Scientist: The target is a MobA-like NTP transferase domain containing protein from Sporomusaceae, possibly just one domain of it: MKNIGVIILAAGFASRMGKQKLLLPLGEKPILMHVISTAMSTGFADCITVIGEPKDKLAKLCTQLHSDWVYNSERHTGQASSIVLGLNKLQLDLDGILFLLGDQPLITQSLLQALFDSFASTGSNKSIIVPRHKGQLYSPVLFGSWWRHHLAALSGDCGGRSLIRENPHYVIPVEWPDGKPFYDADSWEDYQSLCKLWVDHAVD

The starting design, our first reference, is a 78-residue minibinder: MLEMLRQLRVLREIYPEFTLEEFAQAVRINISVFSEEQRQKIFSLMGVTEEEFKKMSPEETKQFVFDAVEVLEEEANQ

Modelled complex:
């Protein structure tokens, strides 16, 4: 059994909407709660959500789902600060670390399971498991535990993508036929499209 | 339908940084993805046409959502 810790990254700045999109409803719950719910339903060993502003509102969503959270007061320094903060909150005895984006509410349990299965089949803690759709790599990303120290050393606007780009021989893509899990909303037009995609997904 | 409308009411109550116009936009987007049956139901219960809804001011749109939640909660309790 591989012990995976999950970091949900939700400390980004306002979208082109100018406001915190993670609080917007998508069906019967806010965008962020979809991601947290899917992560928690998959039964990972540990899970932490790294939040930004508005802190009290985002924290409330996490506590409603009994999910741990941490506020990133250094989010202005770049994306690496959220990664490092999340790592510091996760338990130490993990075989891998899975990064989810708080603004991808259409991720599914089956996608997360596919990433886990690929990781488990490698037998290596140096693997980087990444979904691929139509030739493009997306989040979520699962890093084997060997990378924990490398992730903890990131700074500035560097994220996990830089490690993927610089270390392609460790990257194991998982082909995924459906692009819907990777959709995120940045504008009001994107939010409208997201709502349509969610309804189509939930029909029946 | 009721729970989505409840989430819109919660959004208005907890996130005042969303202007009334931005809130009304979120409402229109969410209602536009209701099924035809759901739209017919909500507009019939509220006593307005879809065309009258589309002409609502941001303030009228907010009131529509708050009233719709009350109407649907009363219906669900019967």
């Amino acid at each position: 059994m591989k012990n995976i810790g999950v970091i949900i990254l939700a400390a980004g700045f306002a979208s082109r909407m100018g406001k915190q999109k993670l609080l917007l409803p998508l069906g019967e719950k806010p965008i962020l709660m979809h991601v947290i719910s899917t992560a928690m339903s998959t039964g990972f060993a540990d899970c932490i959500t790294v939040i930004g502003e508005p802190k009290d509102k985002l924290a409330k969503l996490c506590t409603q789902l009994h999910s741990d959270w941490v506020y990133n007061s250094e989010r202005h320094t770049g994306q690496a600060s959220s990664i490092v903060l999340g790592l510091n909150k996760l338990q130490l005895d993990l075989d891998g670390i899975l990064f989810l984006l708080g603004d991808q509410p259409l991720i599914t349990q089956s996608l997360l399971q596919a990433l886990f299965d690929s990781f488990a089949s490698t037998g290596s803690n140096k693997s980087i498991i990444v979904p691929r759709h139509k030739g493009q790599l997306y989040s979520p990303v699962l890093f084997g535990s060997w990378w924990r120290h490398h992730l903890a050393a990131l700074s500035g606007d560097c994220g996990g993508r830089s490690l993927i780009r610089e270390n392609p021989h460790y990257v194991i893509p998982v082909e995924w036929p459906d692009g819907k899990p990777f959709y995120d909303a940045d504008s009001w037009e994107d939010y409208q499209s997201l709502c349509k995609l969610w309804v189509d997904h939930a029909v029946d | 339908m009721l729970e989505m409308l409840r989430q819109l009411r919660v959004l208005r109550e907890i996130y005042p940084e969303f202007t009334l116009e931005e809130f009304a936009q979120a409402v229109r987007i969410n209602i536009s993805v209701f099924s035809e049956e759901q739209r017919q139901k909500i507009f019939s219960l509220m006593g307005v046409t879809e065309e009258e809804f589309k002409k609502m001011s941001p303030e009228e749109t907010k009131q529509f959502v708050f009233d719709a939640v009350e109407v649907l909660e009363e219906e669900a309790n019967q």

Where do they meet?

Colleague: All structures and binding outcomes here are computed predictions, not measurements. Binder helix 1 lies along the target stretch from K19 to K29 and reaches P54 and K57. Binder helix 2 rests on the target helix running through W188, Y191, C195 and V199. Between the two, the binder's loop residue F18 touches target K19, L24 and W188.

Scientist: Does the binder mutation E22K sacrifice binding strength?

Colleague: Yes, a great deal of predicted strength is lost. In helix 2, E22 forms a salt bridge with target K19 and leans on W188. The mutant cannot be placed reliably, so repulsion between the two lysines is only an inference.

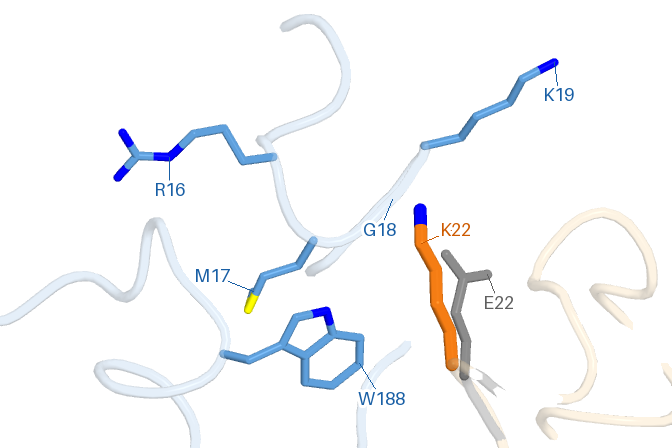
E22K near target K19 and W188, with the old side chain gray, the new one orange and target residues blue. The close-ups each come from a single predicted structure, whose polar contacts are dashed; the text goes by what most predictions agree on, which may be fewer bonds.

Scientist: How does F18L look for binding?

Colleague: Poor; predicted binding deteriorates. Leucine keeps target W188 but lets go of K19 and L24, and helix 1 contacts rearrange. It may be too short to reach across this junction.

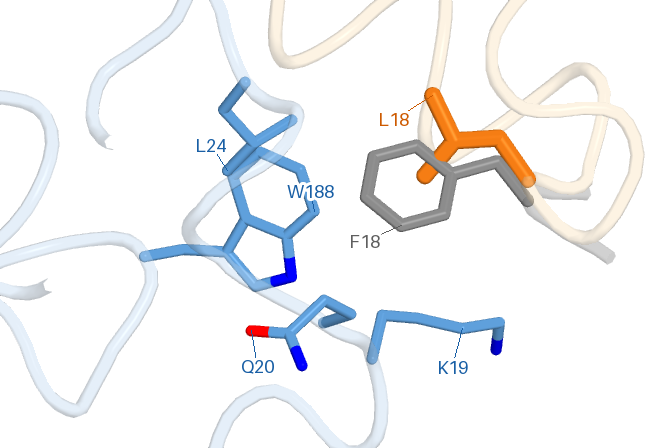
F18L beside target K19, Q20, L24 and W188.

Scientist: How would binding shift if the binder took on F18T?

Colleague: It is expected to weaken sharply. The small, polar threonine has no lasting contact with the target. Binder L11 also leaves target L23, and binder E22 loses its bridge to K19, suggesting that this loop position supports both helices.

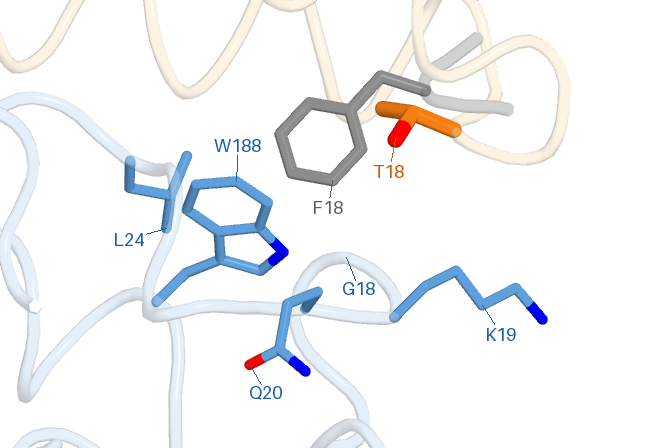
F18T with target K19, Q20, L24 and W188.

Scientist: What does Q7N+A26W do to recognition of the target?

Colleague: Predicted recognition suffers badly. Binder Q7 lies against target K29, and A26 against target W188. No dependable arrangement emerges for the mutant. Tryptophan may not fit where alanine sits so close to the target's ring, but the shorter amide at 7 could also matter.

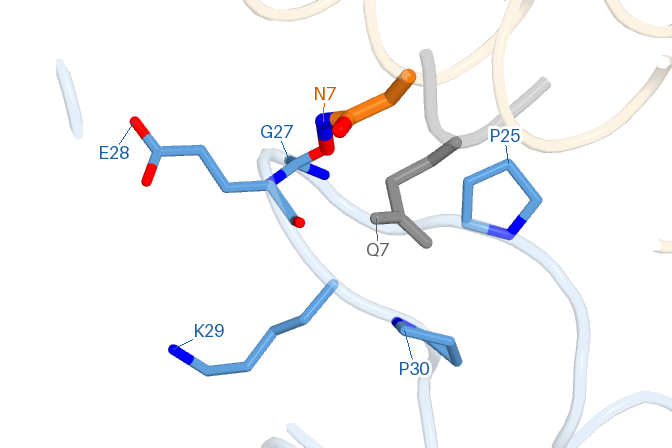
Q7N near target P25, E28 and K29.

Scientist: With Q7T+I14L, would the binder hold on more firmly?

Colleague: No, far less firmly in the prediction. Residue 7 moves from target K29 to P25, while residue 14 now only grazes target K57. Binder Y15 also loses its packing and hydrogen bond at target Q20. The end of helix 1 seems to loosen, though neither mutation can be singled out.

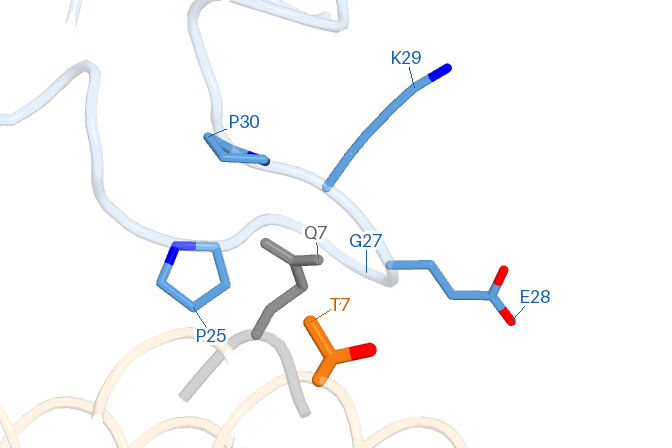
Q7T alongside target P25, E28 and K29.

Scientist: Does E3H+L11Y weaken or strengthen the grip?

Colleague: It greatly weakens the modelled grip. H3 still touches target E28, and Y11 adds target L24 and P25 to leucine's L23 contact. However, binder L8, I14 and E17 lose contacts. Perhaps the larger ring displaces its helix 1 neighbours, although histidine may contribute.

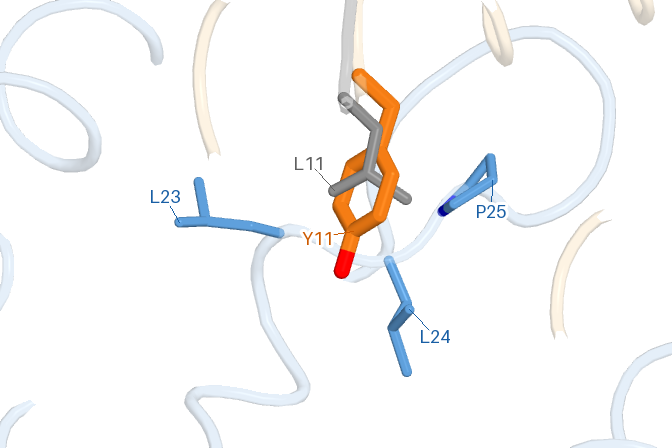
L11Y with target L23, L24 and P25.

Scientist: Does Q7M sacrifice binding strength?

Colleague: Yes, predicted strength falls. Methionine keeps target K29 and adds P25, E28 and P30, but binder E3 leaves target E28, and M4 slides from target G27 to P25. Extra hydrophobic packing here apparently fails to make up for disturbing the start of the helix.

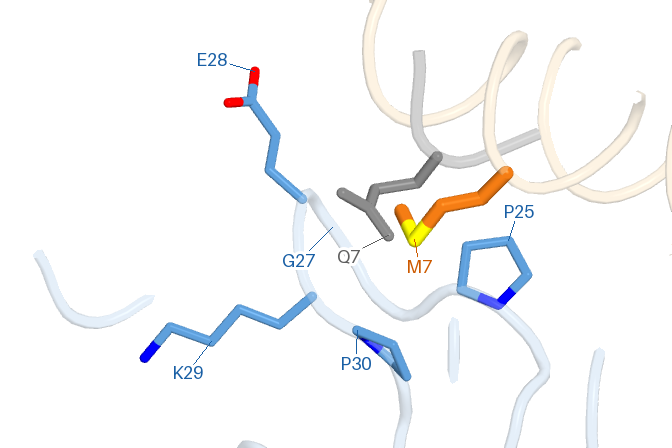
Q7M among target P25, E28, K29 and P30.

Scientist: How does E3R+Q25E look for binding?

Colleague: Unfavourable; computed binding declines. R3 adds a salt bridge with target E28, and E25 in helix 2 rests on target W188 as glutamine does. The charge pairing looks sensible, so the contacts don't explain the loss. The starting design remains the reference.

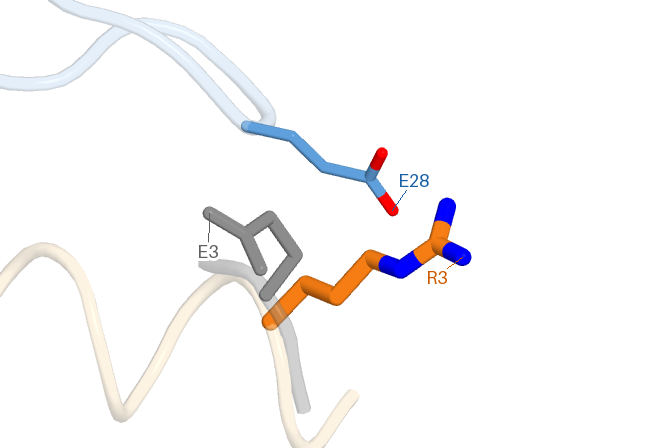
E3R beside target E28.

Scientist: How would binding shift with F18K?

Colleague: It is predicted to strengthen, and this mutant becomes the reference. Lysine keeps target L24, gives up W188 and hydrogen-bonds to the backbone of target M17 and K19. Unlike leucine or threonine, it offers a long chain with a donor at its tip, which may explain the difference. The binder also repositions: R6 bridges to target E28, E3 sits near that same acid, and M4, L8 and L11 lose their earlier contacts.

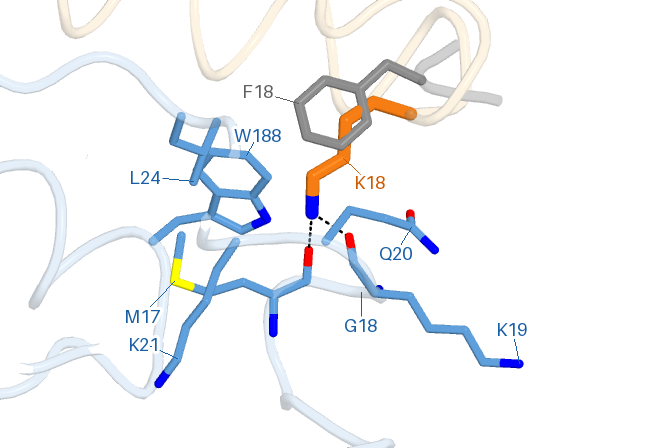
F18K with target M17, K19, L24 and W188.

Scientist: How does L11R+E13R affect recognition?

Colleague: Modelled recognition suffers greatly. In the reference, L11 sits on target P25 and E13 makes a backbone hydrogen bond with target K57. The mutant's placement is uncertain. Plausibly, one arginine puts charge on a nonpolar patch while the other faces a positive one.

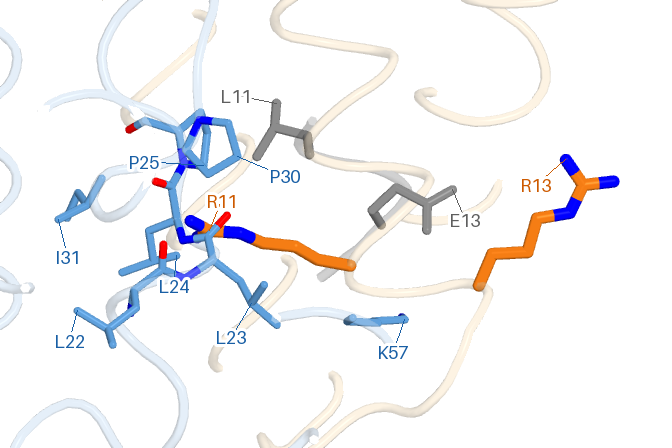
L11R+E13R laid onto the earlier design's pose, near target L23, P25 and K57.

Scientist: If it carried E3S+P16D, would the binder hold on more firmly?

Colleague: Yes, more firmly by prediction, and both mutations join F18K in the reference. S3 touches target E28 without glutamate's like charge. At the other end of helix 1, where proline only brushes target K57, D16 forms a salt bridge. Binder K18 gains a hydrogen bond to the target Q20 backbone, while binder Y15 and E17 give up contacts. Both mutations improve the charge match, so either could be responsible.

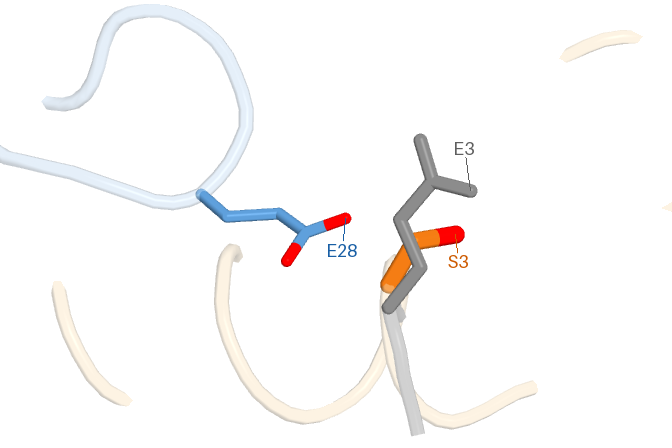
E3S next to target E28.

Scientist: Does Q7S weaken or strengthen the grip?

Colleague: It weakens the predicted grip severely. Q7 now rests on target G27, whereas serine merely skims P25 and E28. The binder shifts, recovering the original contacts of M4, L8 and L11 but losing R6's bridge to target E28 and V10's contact with P25. Glutamine's length may help seat helix 1.

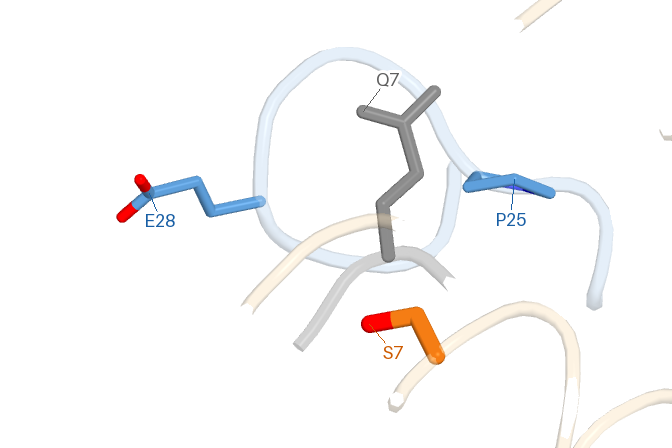
Q7S near target P25 and E28, with the old binder laid onto the new pose.

Scientist: Does Q25E+V65L sacrifice binding strength?

Colleague: Yes, computed strength drops steeply, with no trustworthy bound arrangement. Binder Q25 touches target W188, while V65 in helix 5 has no persistent target contact. Leucine might disturb the binder's own packing, but the contacts don't settle the cause.

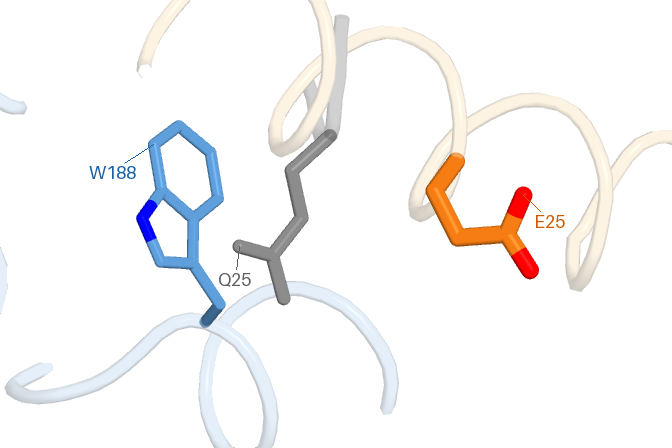
Q25E beside target W188.

Scientist: How does E22N look for binding?

Colleague: Very poor; predicted binding deteriorates sharply. Asparagine keeps target W188, and E22 has no bridge to target K19 to lose in this reference. The losses are elsewhere: binder V10 leaves target K29, D16 loses its bridge to K57, and binder E17 leaves P54. Glutamate's length or charge may help orient the whole binder.

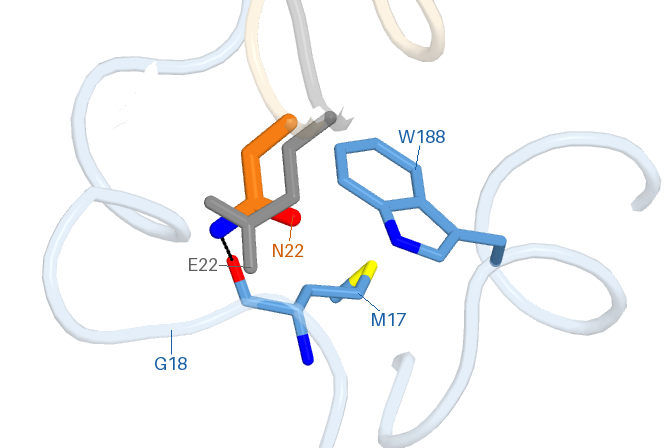
E22N with target M17, G18 and W188.

Scientist: How would binding shift if the binder took on V10L+I29S?

Colleague: It is expected to weaken greatly. V10 nestles among target P25, K29 and P30, while I29 covers target W188, Y191, Q192 and C195. The mutant has no reliable placement. Serine probably strips hydrophobic bulk from helix 2, and leucine may crowd the target loop, but their effects can't be separated.

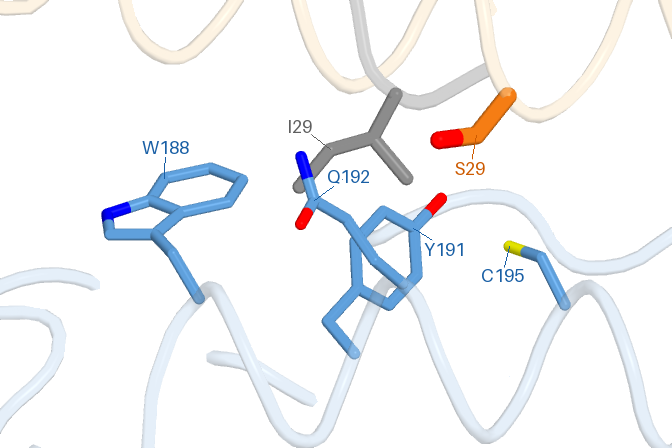
I29S facing target W188, Y191, Q192 and C195.

Scientist: What is the effect of L11V+V33I on recognition?

Colleague: Predicted recognition suffers. V11 retains target P25, and I33 keeps target C195 and V199 but loses K196. Binder S3 also leaves target E28. Both mutations preserve hydrophobic character, so shape seems to matter at one position or both.

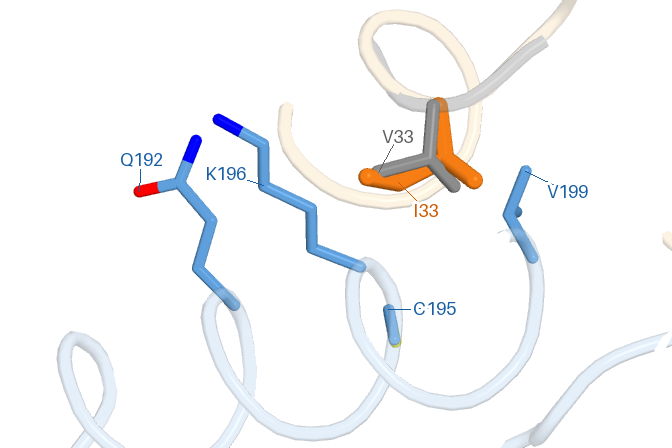
V33I near target C195, K196 and V199.

Scientist: With K18F+Q25E, would the binder hold on more firmly?

Colleague: Yes, the predicted hold is firmer, making this the reference. Phenylalanine trades lysine's backbone hydrogen bonds for packing against target Q20 and W188, and keeps L24. E25 stays on W188, and binder E17 regains target L23. The ring may tie the two target surfaces together, but Q25E never appears alone, so the credit stays with the pair.

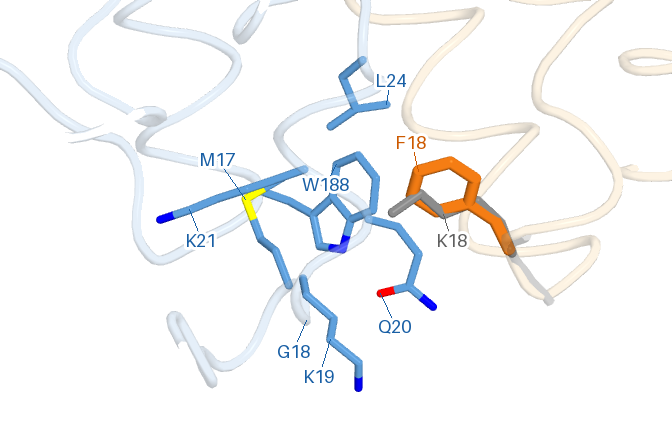
K18F with target M17, Q20, L24 and W188.

Scientist: Does E25W+I29H weaken or strengthen the grip?

Colleague: It weakens the computed grip. W25 extends from target W188 to Y191 and Q192, but H29 loses Y191, and binder V33 slips off target C195 and K196. Binder E17 also leaves target L23. A bulky ring at 25, a more polar one at 29, or both may unseat the end of helix 2.

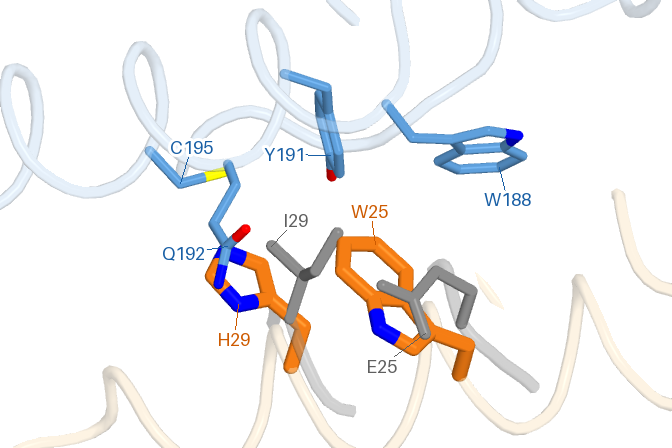
E25W+I29H facing target W188, Y191, Q192 and C195.

Scientist: Which design is best overall?

Colleague: The one carrying E3S+P16D+Q25E, with F18 restored, which is predicted to bind far better than the start: MLSMLRQLRVLREIYDEFTLEEFAEAVRINISVFSEEQRQKIFSLMGVTEEEFKKMSPEETKQFVFDAVEVLEEEANQ

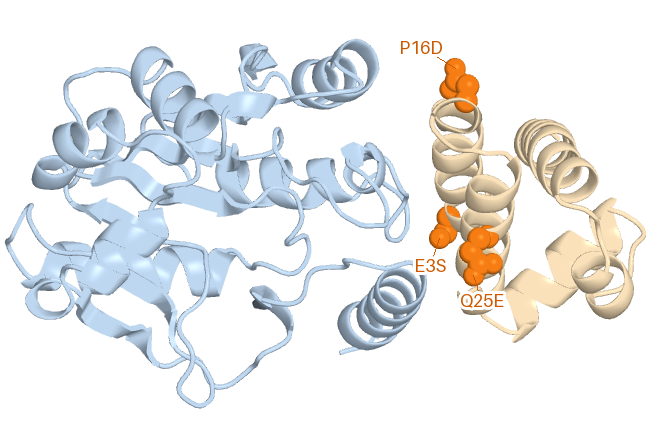
The final complex, with the target pale blue, the binder pale orange and side chains that differ from the start as orange spheres.

Scientist: So what does this target want from a binder?

Colleague: Along helix 1, the predictions favor matched charges: neutral S3 and positive R6 by target E28, and acidic E13, D16 and E17 by target K60 and K57. Between them, Q7 meets target G27, while hydrophobic V10, L11 and I14 cover the target stretch from L23 to P30. Position 18 seems to need reach to target L24, from either phenylalanine or lysine.

In helix 2, they favor E22, E25 and a small A26 against target W188, N30 hydrogen-bonding to Y191, and branched hydrophobic I29 and V33 around target C195.

They disfavor leucine or threonine at 18, lysine or asparagine at 22, and serine or methionine at 7. Large rings at 11, 25 and 26 also fare badly, though only in paired mutations. An added contact is no guarantee of better predicted binding, especially when neighbouring residues lose theirs.